A nanobody against a Caudoviricetes endonuclease

The surface this nanobody covers on its target, an endonuclease from Caudoviricetes, is formed by two helices, a strand and nearby loops. It mixes aromatic and aliphatic side chains with polar and charged ones. Every structure and outcome here is computed, and none comes from a binding experiment.

Target sequence: MSEQALQTKIMDWLKAHGFYAVKIIACSKAGTADILACSPKGRFVAIEVKYGRNTPSELQKDFINEVERRDGLAFVTWDLQTVIFHLQGEIVPLKAEVRPTDFLL

Starting nanobody: QVQLVESGGGLVQAGDSLRLSCAASGRTSSLKIAAWFRQAPGKEREFVAAIHWKRGNTYYADSVRGRFTISKDNAKNTVNLRMNSLKSEDTAIYYCAANRLNFGSVIDPGGYDWYWGQGTQVTVSS

Co-folded model of the target and the binder:
Amino acid sequence: MSEQALQTKIMDWLKAHGFYAVKIIACSKAGTADILACSPKGRFVAIEVKYGRNTPSELQKDFINEVERRDGLAFVTWDLQTVIFHLQGEIVPLKAEVRPTDFLL
Amino acid sequence: QVQLVESGGGLVQAGDSLRLSCAASGRTSSLKIAAWFRQAPGKEREFVAAIHWKRGNTYYADSVRGRFTISKDNAKNTVNLRMNSLKSEDTAIYYCAANRLNFGSVIDPGGYDWYWGQGTQVTVSS
């Protein structure tokens, strides 16, 4: 399994469970996590994805720690199970979306 | 740094319950994740359960889900594993593990600032 394949697996799990998740391609802040998301409970989520023996850089560690200090959900993972460990408690039904017809009622 | 000491192991019969405890000492205020692992004779060490120290969320291996409960007592700096409906397959040395960072795999923690206890034996006879 590659790092990209693991990222896809994580993104699929997030989407399937009501998270609004985006992959970060470029950011003005060095060390920004690979995936940022909003949980169904409105929590800020940051996931750094690694594969094999790769480890997070000091800038990536700093990013994770700064999110954690603010009660965000940030971590580094090498597998989907760690994502589930950190995030399964965020799974709740989404609020109904506001549609144009809802405003007419 | 951090020292972990397991207790509560022993010999029990299938169907019995047992409660393991893991006492943490030292610089424990920085602990983020606690977990239990087990190793049966001739097998690789396997994940049992994990708990986030602050948030309290838990995760269980499929083989123990519904039978085992991991919990924490922040005042005593302990992590507990209540094991119900024990089976002979649960026979193993049970290890407490802890991590000060949200870095690494909770199911395969090797090499990333994990602290380990020495283990406690649980033996389940038929």

Residues are numbered sequentially along each chain, not by an antibody scheme. Each trial mutates the parent, meaning the best design so far, and is compared with it. Mutations are always in the nanobody.

What does V106I/Y112D do in CDR3? V106 rests against the target's T82 and F85, with a backbone hydrogen bond to T82, while Y112 lies against T55 and W78. The pair is predicted to strengthen binding and becomes the parent. I106 keeps the valine's contacts, D112 has no lasting contact, and the backbone hydrogen bond from the binder's G104 to the target's V76 disappears. Isoleucine may cover F85 more fully, though neither mutation is tested alone.

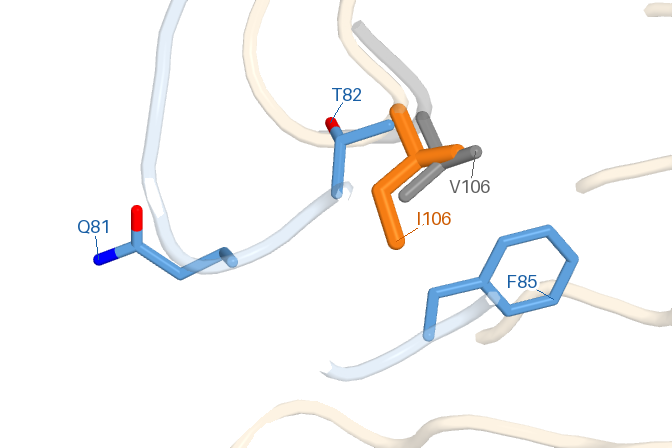
V106I beside the target's Q81, T82 and F85, with the old side chain gray, the new one orange and target residues blue. The close-ups each come from a single predicted structure, whose polar contacts are dashed; the text follows the consensus of the predictions, so the two can differ.

How does CDR2 respond to N57P/T58I? N57 hydrogen-bonds to the backbone of the target's F85, and the backbone of T58 bonds to Q88. This design scores far below the parent. I58 keeps its backbone bond, but proline has no hydrogen bond donor and only grazes F85 and Q88. The lost bond is a possible cause, although the pair cannot establish that.

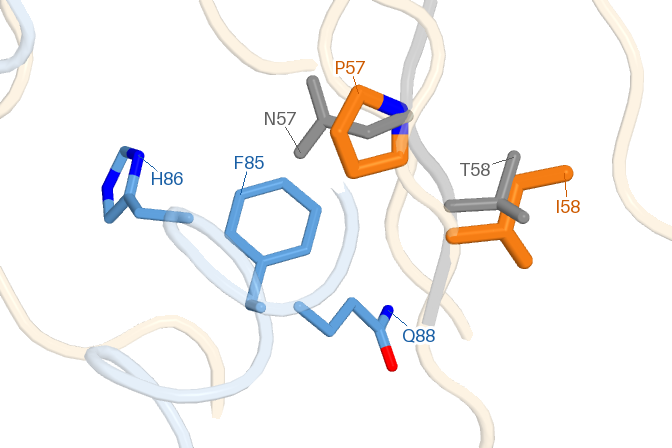
N57P/T58I with the target's F85, H86 and Q88.

What about I51V alone, at a CDR2 residue that only brushes the target's F85? Predicted binding is about unchanged, and the parent stays. V51 makes the same faint contact, so the missing carbon probably contributes little to the interface.

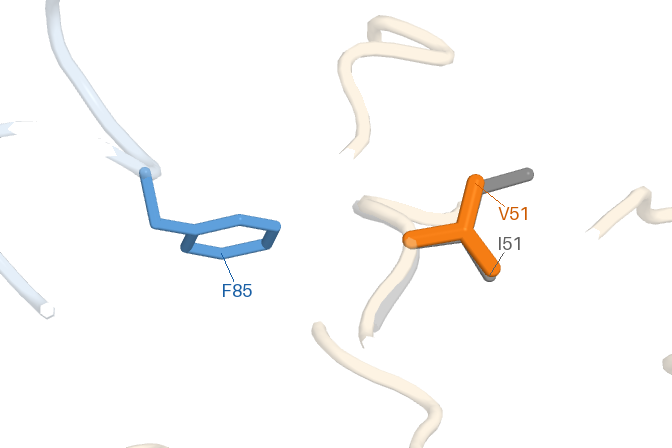
I51V near the target's F85.

What follows from H52N/N57P in CDR2? H52 lightly touches the target's E68, F85 and H86, and N57 has its bond to the F85 backbone. The combination is predicted to weaken binding sharply. N52 no longer reaches E68, and P57 again gives up the hydrogen bond. The histidine ring may fill useful space, but its share of the loss is uncertain.

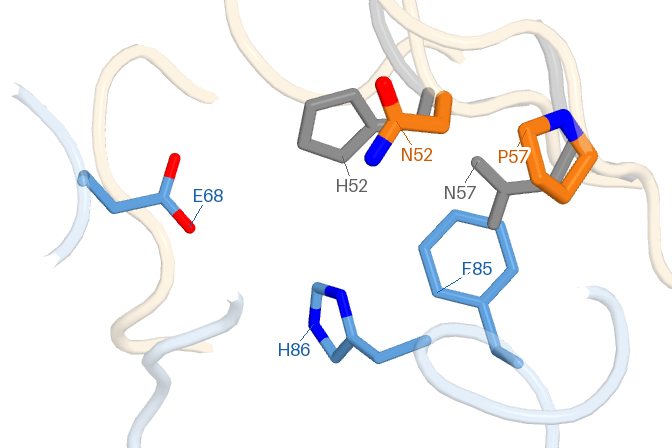
H52N/N57P with the target's E68, F85 and H86.

How does I51W/S105K fare? I51 is at the fringe of the target's F85, while S105 in CDR3 hydrogen-bonds to D79. The result scores far below the parent. W51 still only skims F85, and K105 leans on W78 without bonding to D79. The binder's I106 loses its backbone bond to T82, although H52 gains contact with F85 and N57 bonds to the H86 backbone. Either larger side chain could be shifting the loops.

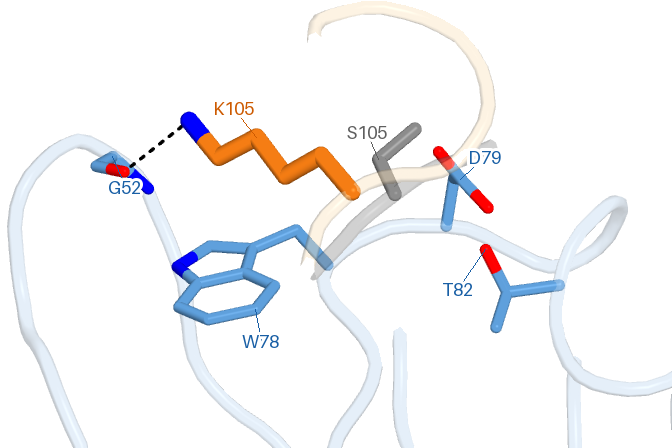
S105K among the target's G52, W78, D79 and T82.

What happens with N57P/L101N? N57 bonds to the target's F85 backbone, and L101 in CDR3 just reaches N65. Together they score above the parent and are carried forward. P57 merely brushes F85, N101 makes no consistent contact, and the binder's K54 loses its salt bridge to D71. These contacts do not explain the gain. Replacing a little-used leucine with a polar residue may help, and proline at 57 cannot simply be blamed for the earlier losses.

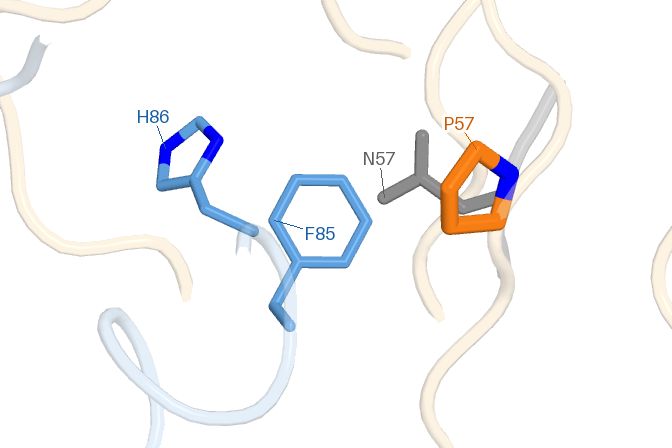
N57P beside the target's F85 and H86.

Where does T58I/D113E lead? T58 has its backbone bond to the target's Q88, and D113 in CDR3 has no regular partner. The mutations are predicted to weaken binding, so the parent stands. I58 preserves the bond, and E113 comes just within reach of K61 without forming a salt bridge. Nothing in these contacts clearly accounts for the decline.

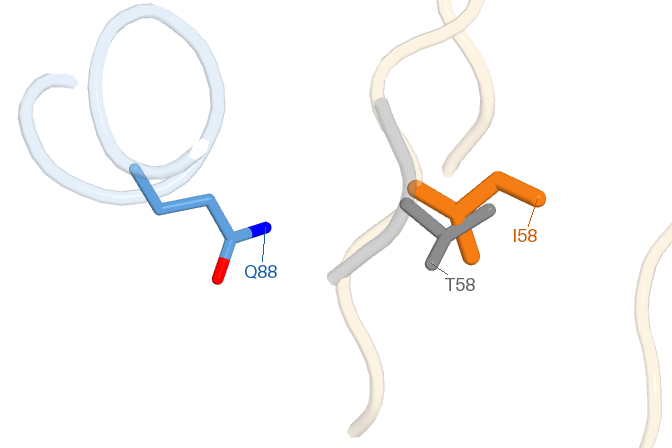
T58I next to the target's Q88.

What is the effect of I33L/Y59H? I33 in CDR1 sits against the target's F85, and Y59 in CDR2 spreads across Q81, I84 and F85 on the same helix. The design falls far below the parent. L33 still meets F85, while H59 touches I84 and F85 and hydrogen-bonds to Q81. The smaller, more polar ring may cover this hydrophobic patch less well, or leucine's different branching may fit poorly.

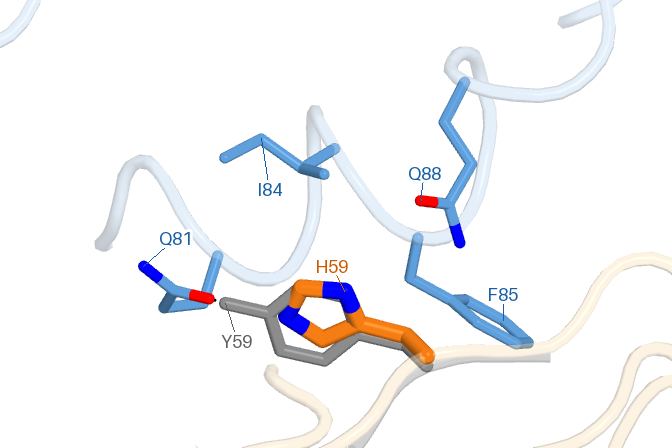
Y59H with the target's Q81, I84, F85 and Q88.

How does T58I/G111S compare? T58 bonds to the target's Q88 through its backbone, and G111 in CDR3 makes no lasting contact. The pair scores level with the parent, which is retained. I58 keeps the bond and S111 finds no partner. A backbone bond can survive a change of side chain, so isoleucine appears tolerable here. That casts suspicion on D113E in the earlier pairing, without proving it responsible.

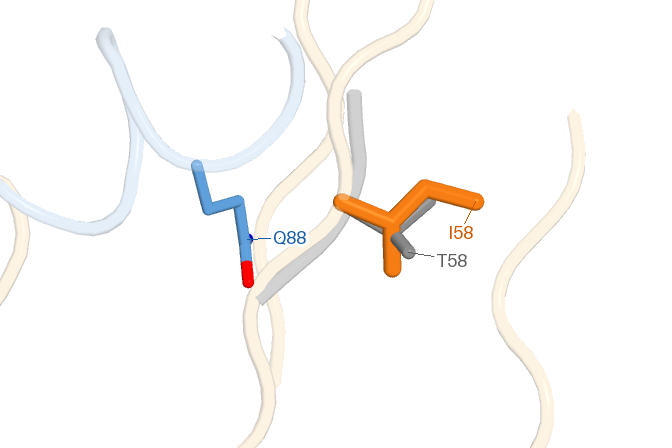
T58I and the target's Q88.

What comes of K32H/I107G? K32 in CDR1 forms a salt bridge with the target's E68, and I107 in CDR3 lies over D79 and Q81. Binding is predicted to weaken greatly. H32 hardly reaches E68 and G107 only skims D79, Q81 and T82, although the binder's I106 picks up contact with Q81. Histidine is mostly uncharged and glycine has no side chain, so both lost charge and lost packing could contribute.

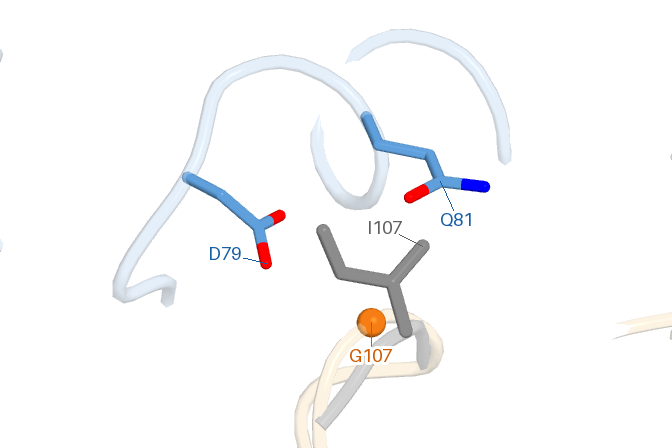
I107G beside the target's D79 and Q81.

What does F103L do by itself? F103 in CDR3 nestles against the target's K61 and I64 on one helix and V76 on the strand. The mutant scores far below the parent. L103 retains K61 but loses I64 and V76, and a new contact between the binder's I33 and H86 does not compensate. Hydrophobicity alone seems insufficient: the site probably needs the reach and flat face of the ring.

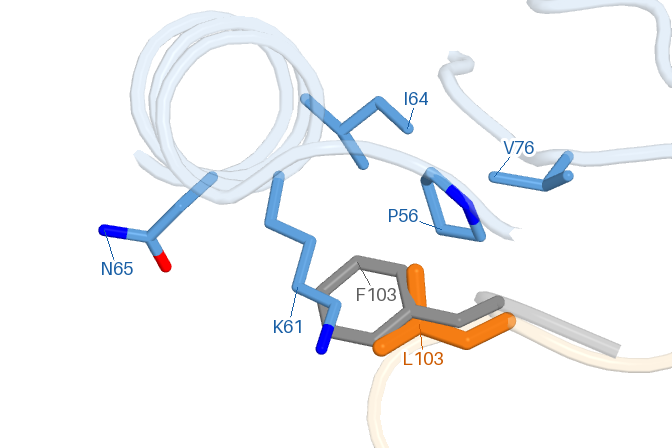
F103L among the target's P56, K61, I64, N65 and V76.

And F103G/I107T? In the parent, F103 spans the target's K61, I64 and V76, and I107 covers D79 and Q81. This pair is predicted to weaken binding substantially. G103 only grazes V76 and W78, and the binder's N102 loses its backbone bond to V76. T107 keeps Q81 and hydrogen-bonds to D79. Given the leucine result, removing the ring is the likelier cause, perhaps also loosening the neighboring backbone.

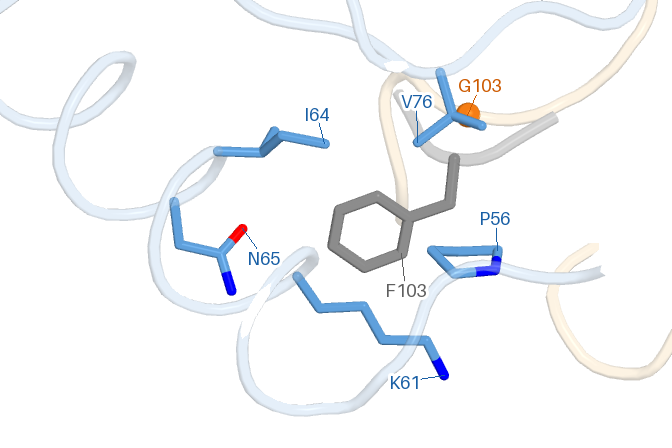
F103G with the target's P56, K61, I64, N65 and V76.

How does the interface take I33L/Y59R? I33 contacts the target's F85, and Y59 lies along Q81, I84 and F85. The design ends up far below the parent. L33 stays on F85, and R59 bonds to Q81 while touching I84 and F85, much as histidine does. In neither case does the added bond rescue the design. Tyrosine may suit this surface better, but both trials include I33L, which could explain both losses.

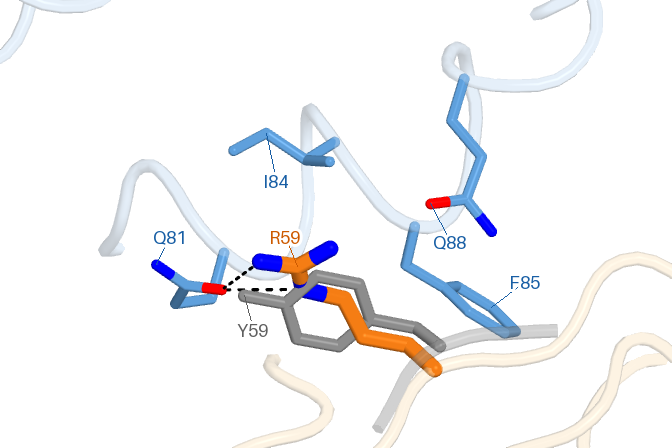
Y59R against the target's Q81, I84, F85 and Q88.

What changes with T58A/S105Q? T58 makes its backbone bond to the target's Q88, and S105 bonds to D79. The prediction is for much weaker binding. A58 and Q105 keep those bonds, and Q105 also meets W78. Elsewhere in the binder, R55 gains a salt bridge to E68 and Y59 reaches Q88, while I107 loses D79. As with lysine, a long side chain at 105 may crowd the loop, though T58A could also contribute.

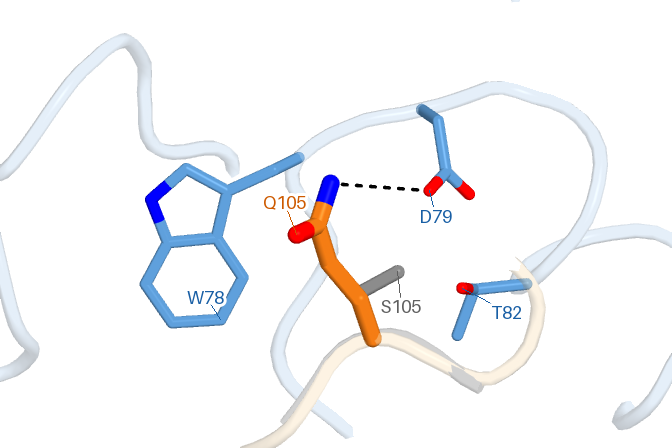
S105Q with the target's W78, D79 and T82.

What is the result of K32Y alone, at the lysine that pairs with the target's E68? It scores below the parent. Y32 lies against E68 and hydrogen-bonds to it, while the binder's N102 loses contact with H86. A neutral hydrogen bond apparently does not replace the salt bridge, in keeping with the loss in the trial containing K32H.

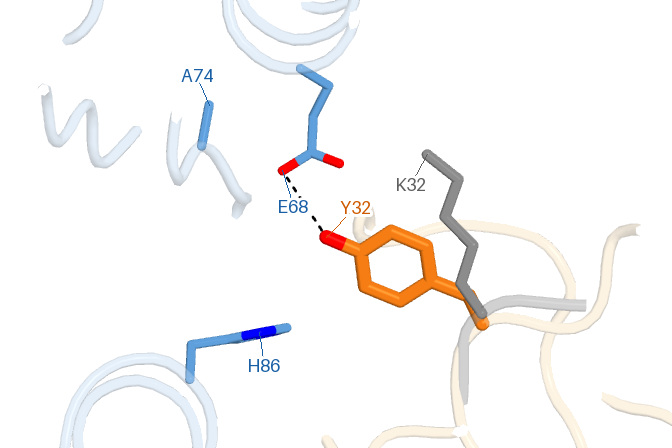
K32Y near the target's E68, A74 and H86.

What about G104D, at a CDR3 glycine that lightly touches the target's V76, W78 and T82? This single mutation is predicted to strengthen binding, and it gives the new parent. D104 makes the same faint contacts, so the interface offers no direct explanation. Aspartate might restrict a flexible loop to a useful shape, or alter its electrostatics favorably.

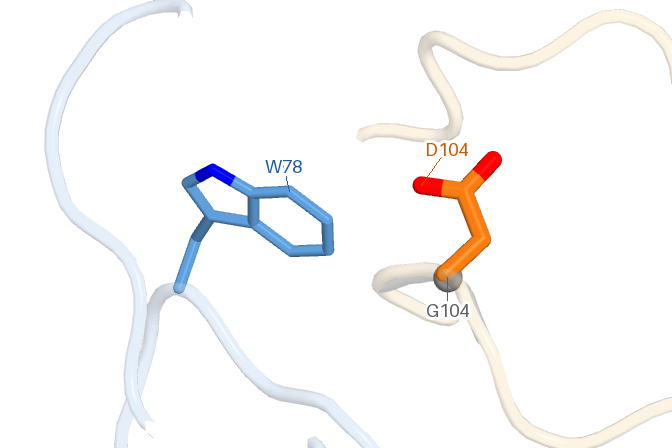
G104D beside the target's W78.

How does D104R/I106T turn out? D104 skims the target's V76, W78 and T82, while I106 rests on T82 and F85 and bonds to T82 through its backbone. The pair scores far below the parent. The complex cannot be modelled reliably, so no new contacts can be described. A bulky, oppositely charged residue at 104 or a more polar one against F85 could each be disruptive.

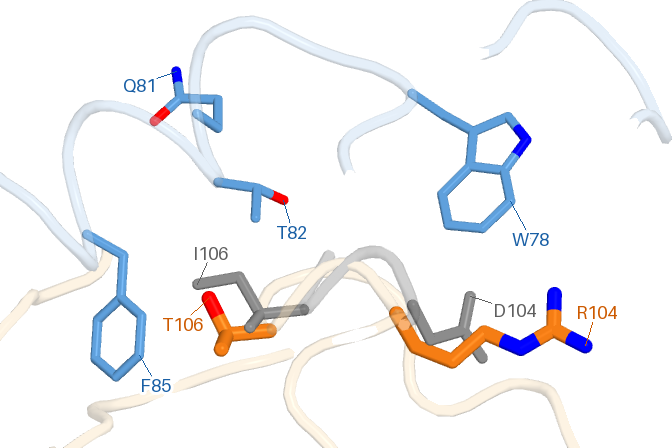
D104R/I106T with the target's W78, Q81, T82 and F85.

What does N102Y/I106N bring? N102 in CDR3 hydrogen-bonds to the target's E68 and the A74 backbone, pairs backbone to backbone with V76, and touches F75 and H86. I106 lies against T82 and F85. The mutations are predicted to weaken binding severely, and the nanobody's placement is again uncertain. Tyrosine is probably too large for the asparagine's bonding network, and N106 puts a polar group in place of a hydrophobic one. Their effects cannot be separated.

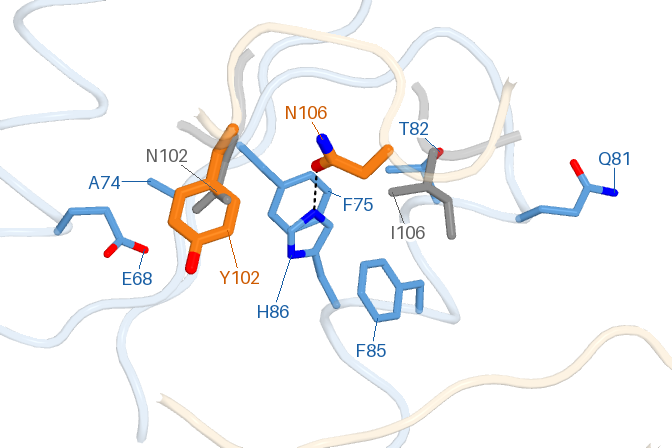
N102Y/I106N among the target's E68, A74, F75, Q81, T82, F85 and H86.

What happens with R100T/D104G in CDR3? R100 has no persistent contact with the target, and D104 lightly touches V76, W78 and T82. The design scores below the parent and is set aside. T100 has no partner either and G104 keeps the faint contacts, but the binder's N102 loses its bond to the A74 backbone. The decline fits the earlier benefit of aspartate at 104, leaving the role of R100T unknown.

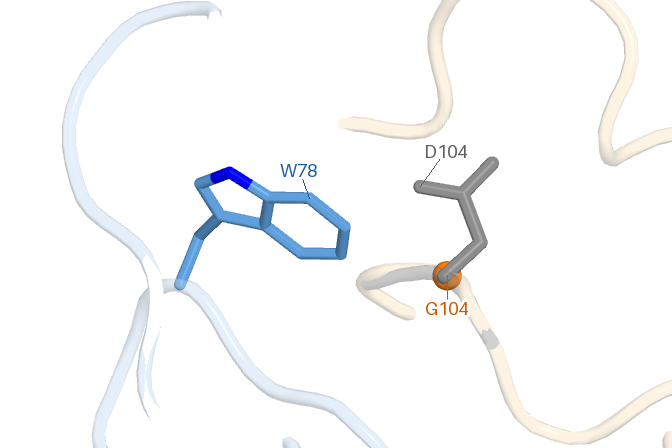
D104G next to the target's W78.

The best design overall carries N57P/L101N/G104D/V106I/Y112D. It scores far above the starting nanobody, and its interface is predicted with confidence.

Final nanobody: QVQLVESGGGLVQAGDSLRLSCAASGRTSSLKIAAWFRQAPGKEREFVAAIHWKRGPTYYADSVRGRFTISKDNAKNTVNLRMNSLKSEDTAIYYCAANRNNFDSIIDPGGDDWYWGQGTQVTVSS

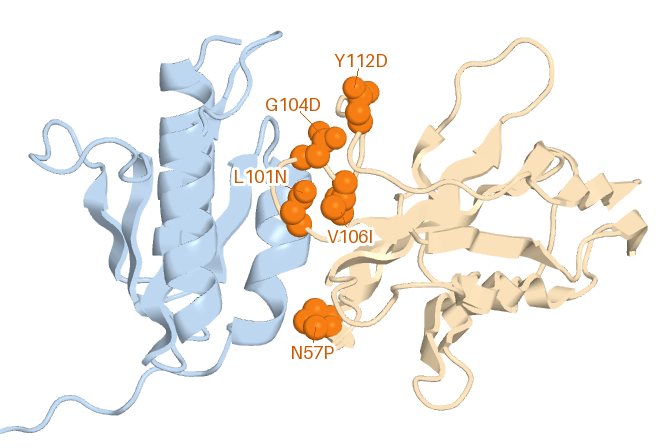
The whole final complex, with the target pale blue, the binder pale orange and side chains that differ from the start shown as orange spheres.

The predictions favor a binder that grips both target helices and the strand between them. The clearest side-chain preferences are phenylalanine at binder position 103, spanning the target's K61, I64 and V76, and lysine at 32, paired with E68. Aspartate at 104 is also favored over glycine, despite making little contact.

Support for the other positions comes from combined mutations and is less certain. The target's F85 appears to want hydrophobic neighbors, supplied by the binder's I33, A50, Y59 and I106. The predictions also favor keeping a compact asparagine at 102 to bond with E68 and the strand, a small serine at 105 for D79, and isoleucine at 107 over D79 and Q81. Positions 51 and 58 seem to tolerate modest changes.

In these models, the things to avoid are shrinking F103, removing the charge at 32, lengthening the side chain at 105 and putting more polar residues against F85. An added hydrogen bond is no guarantee of stronger predicted binding, and a mutation such as N57P has to be judged together with the changes that accompany it.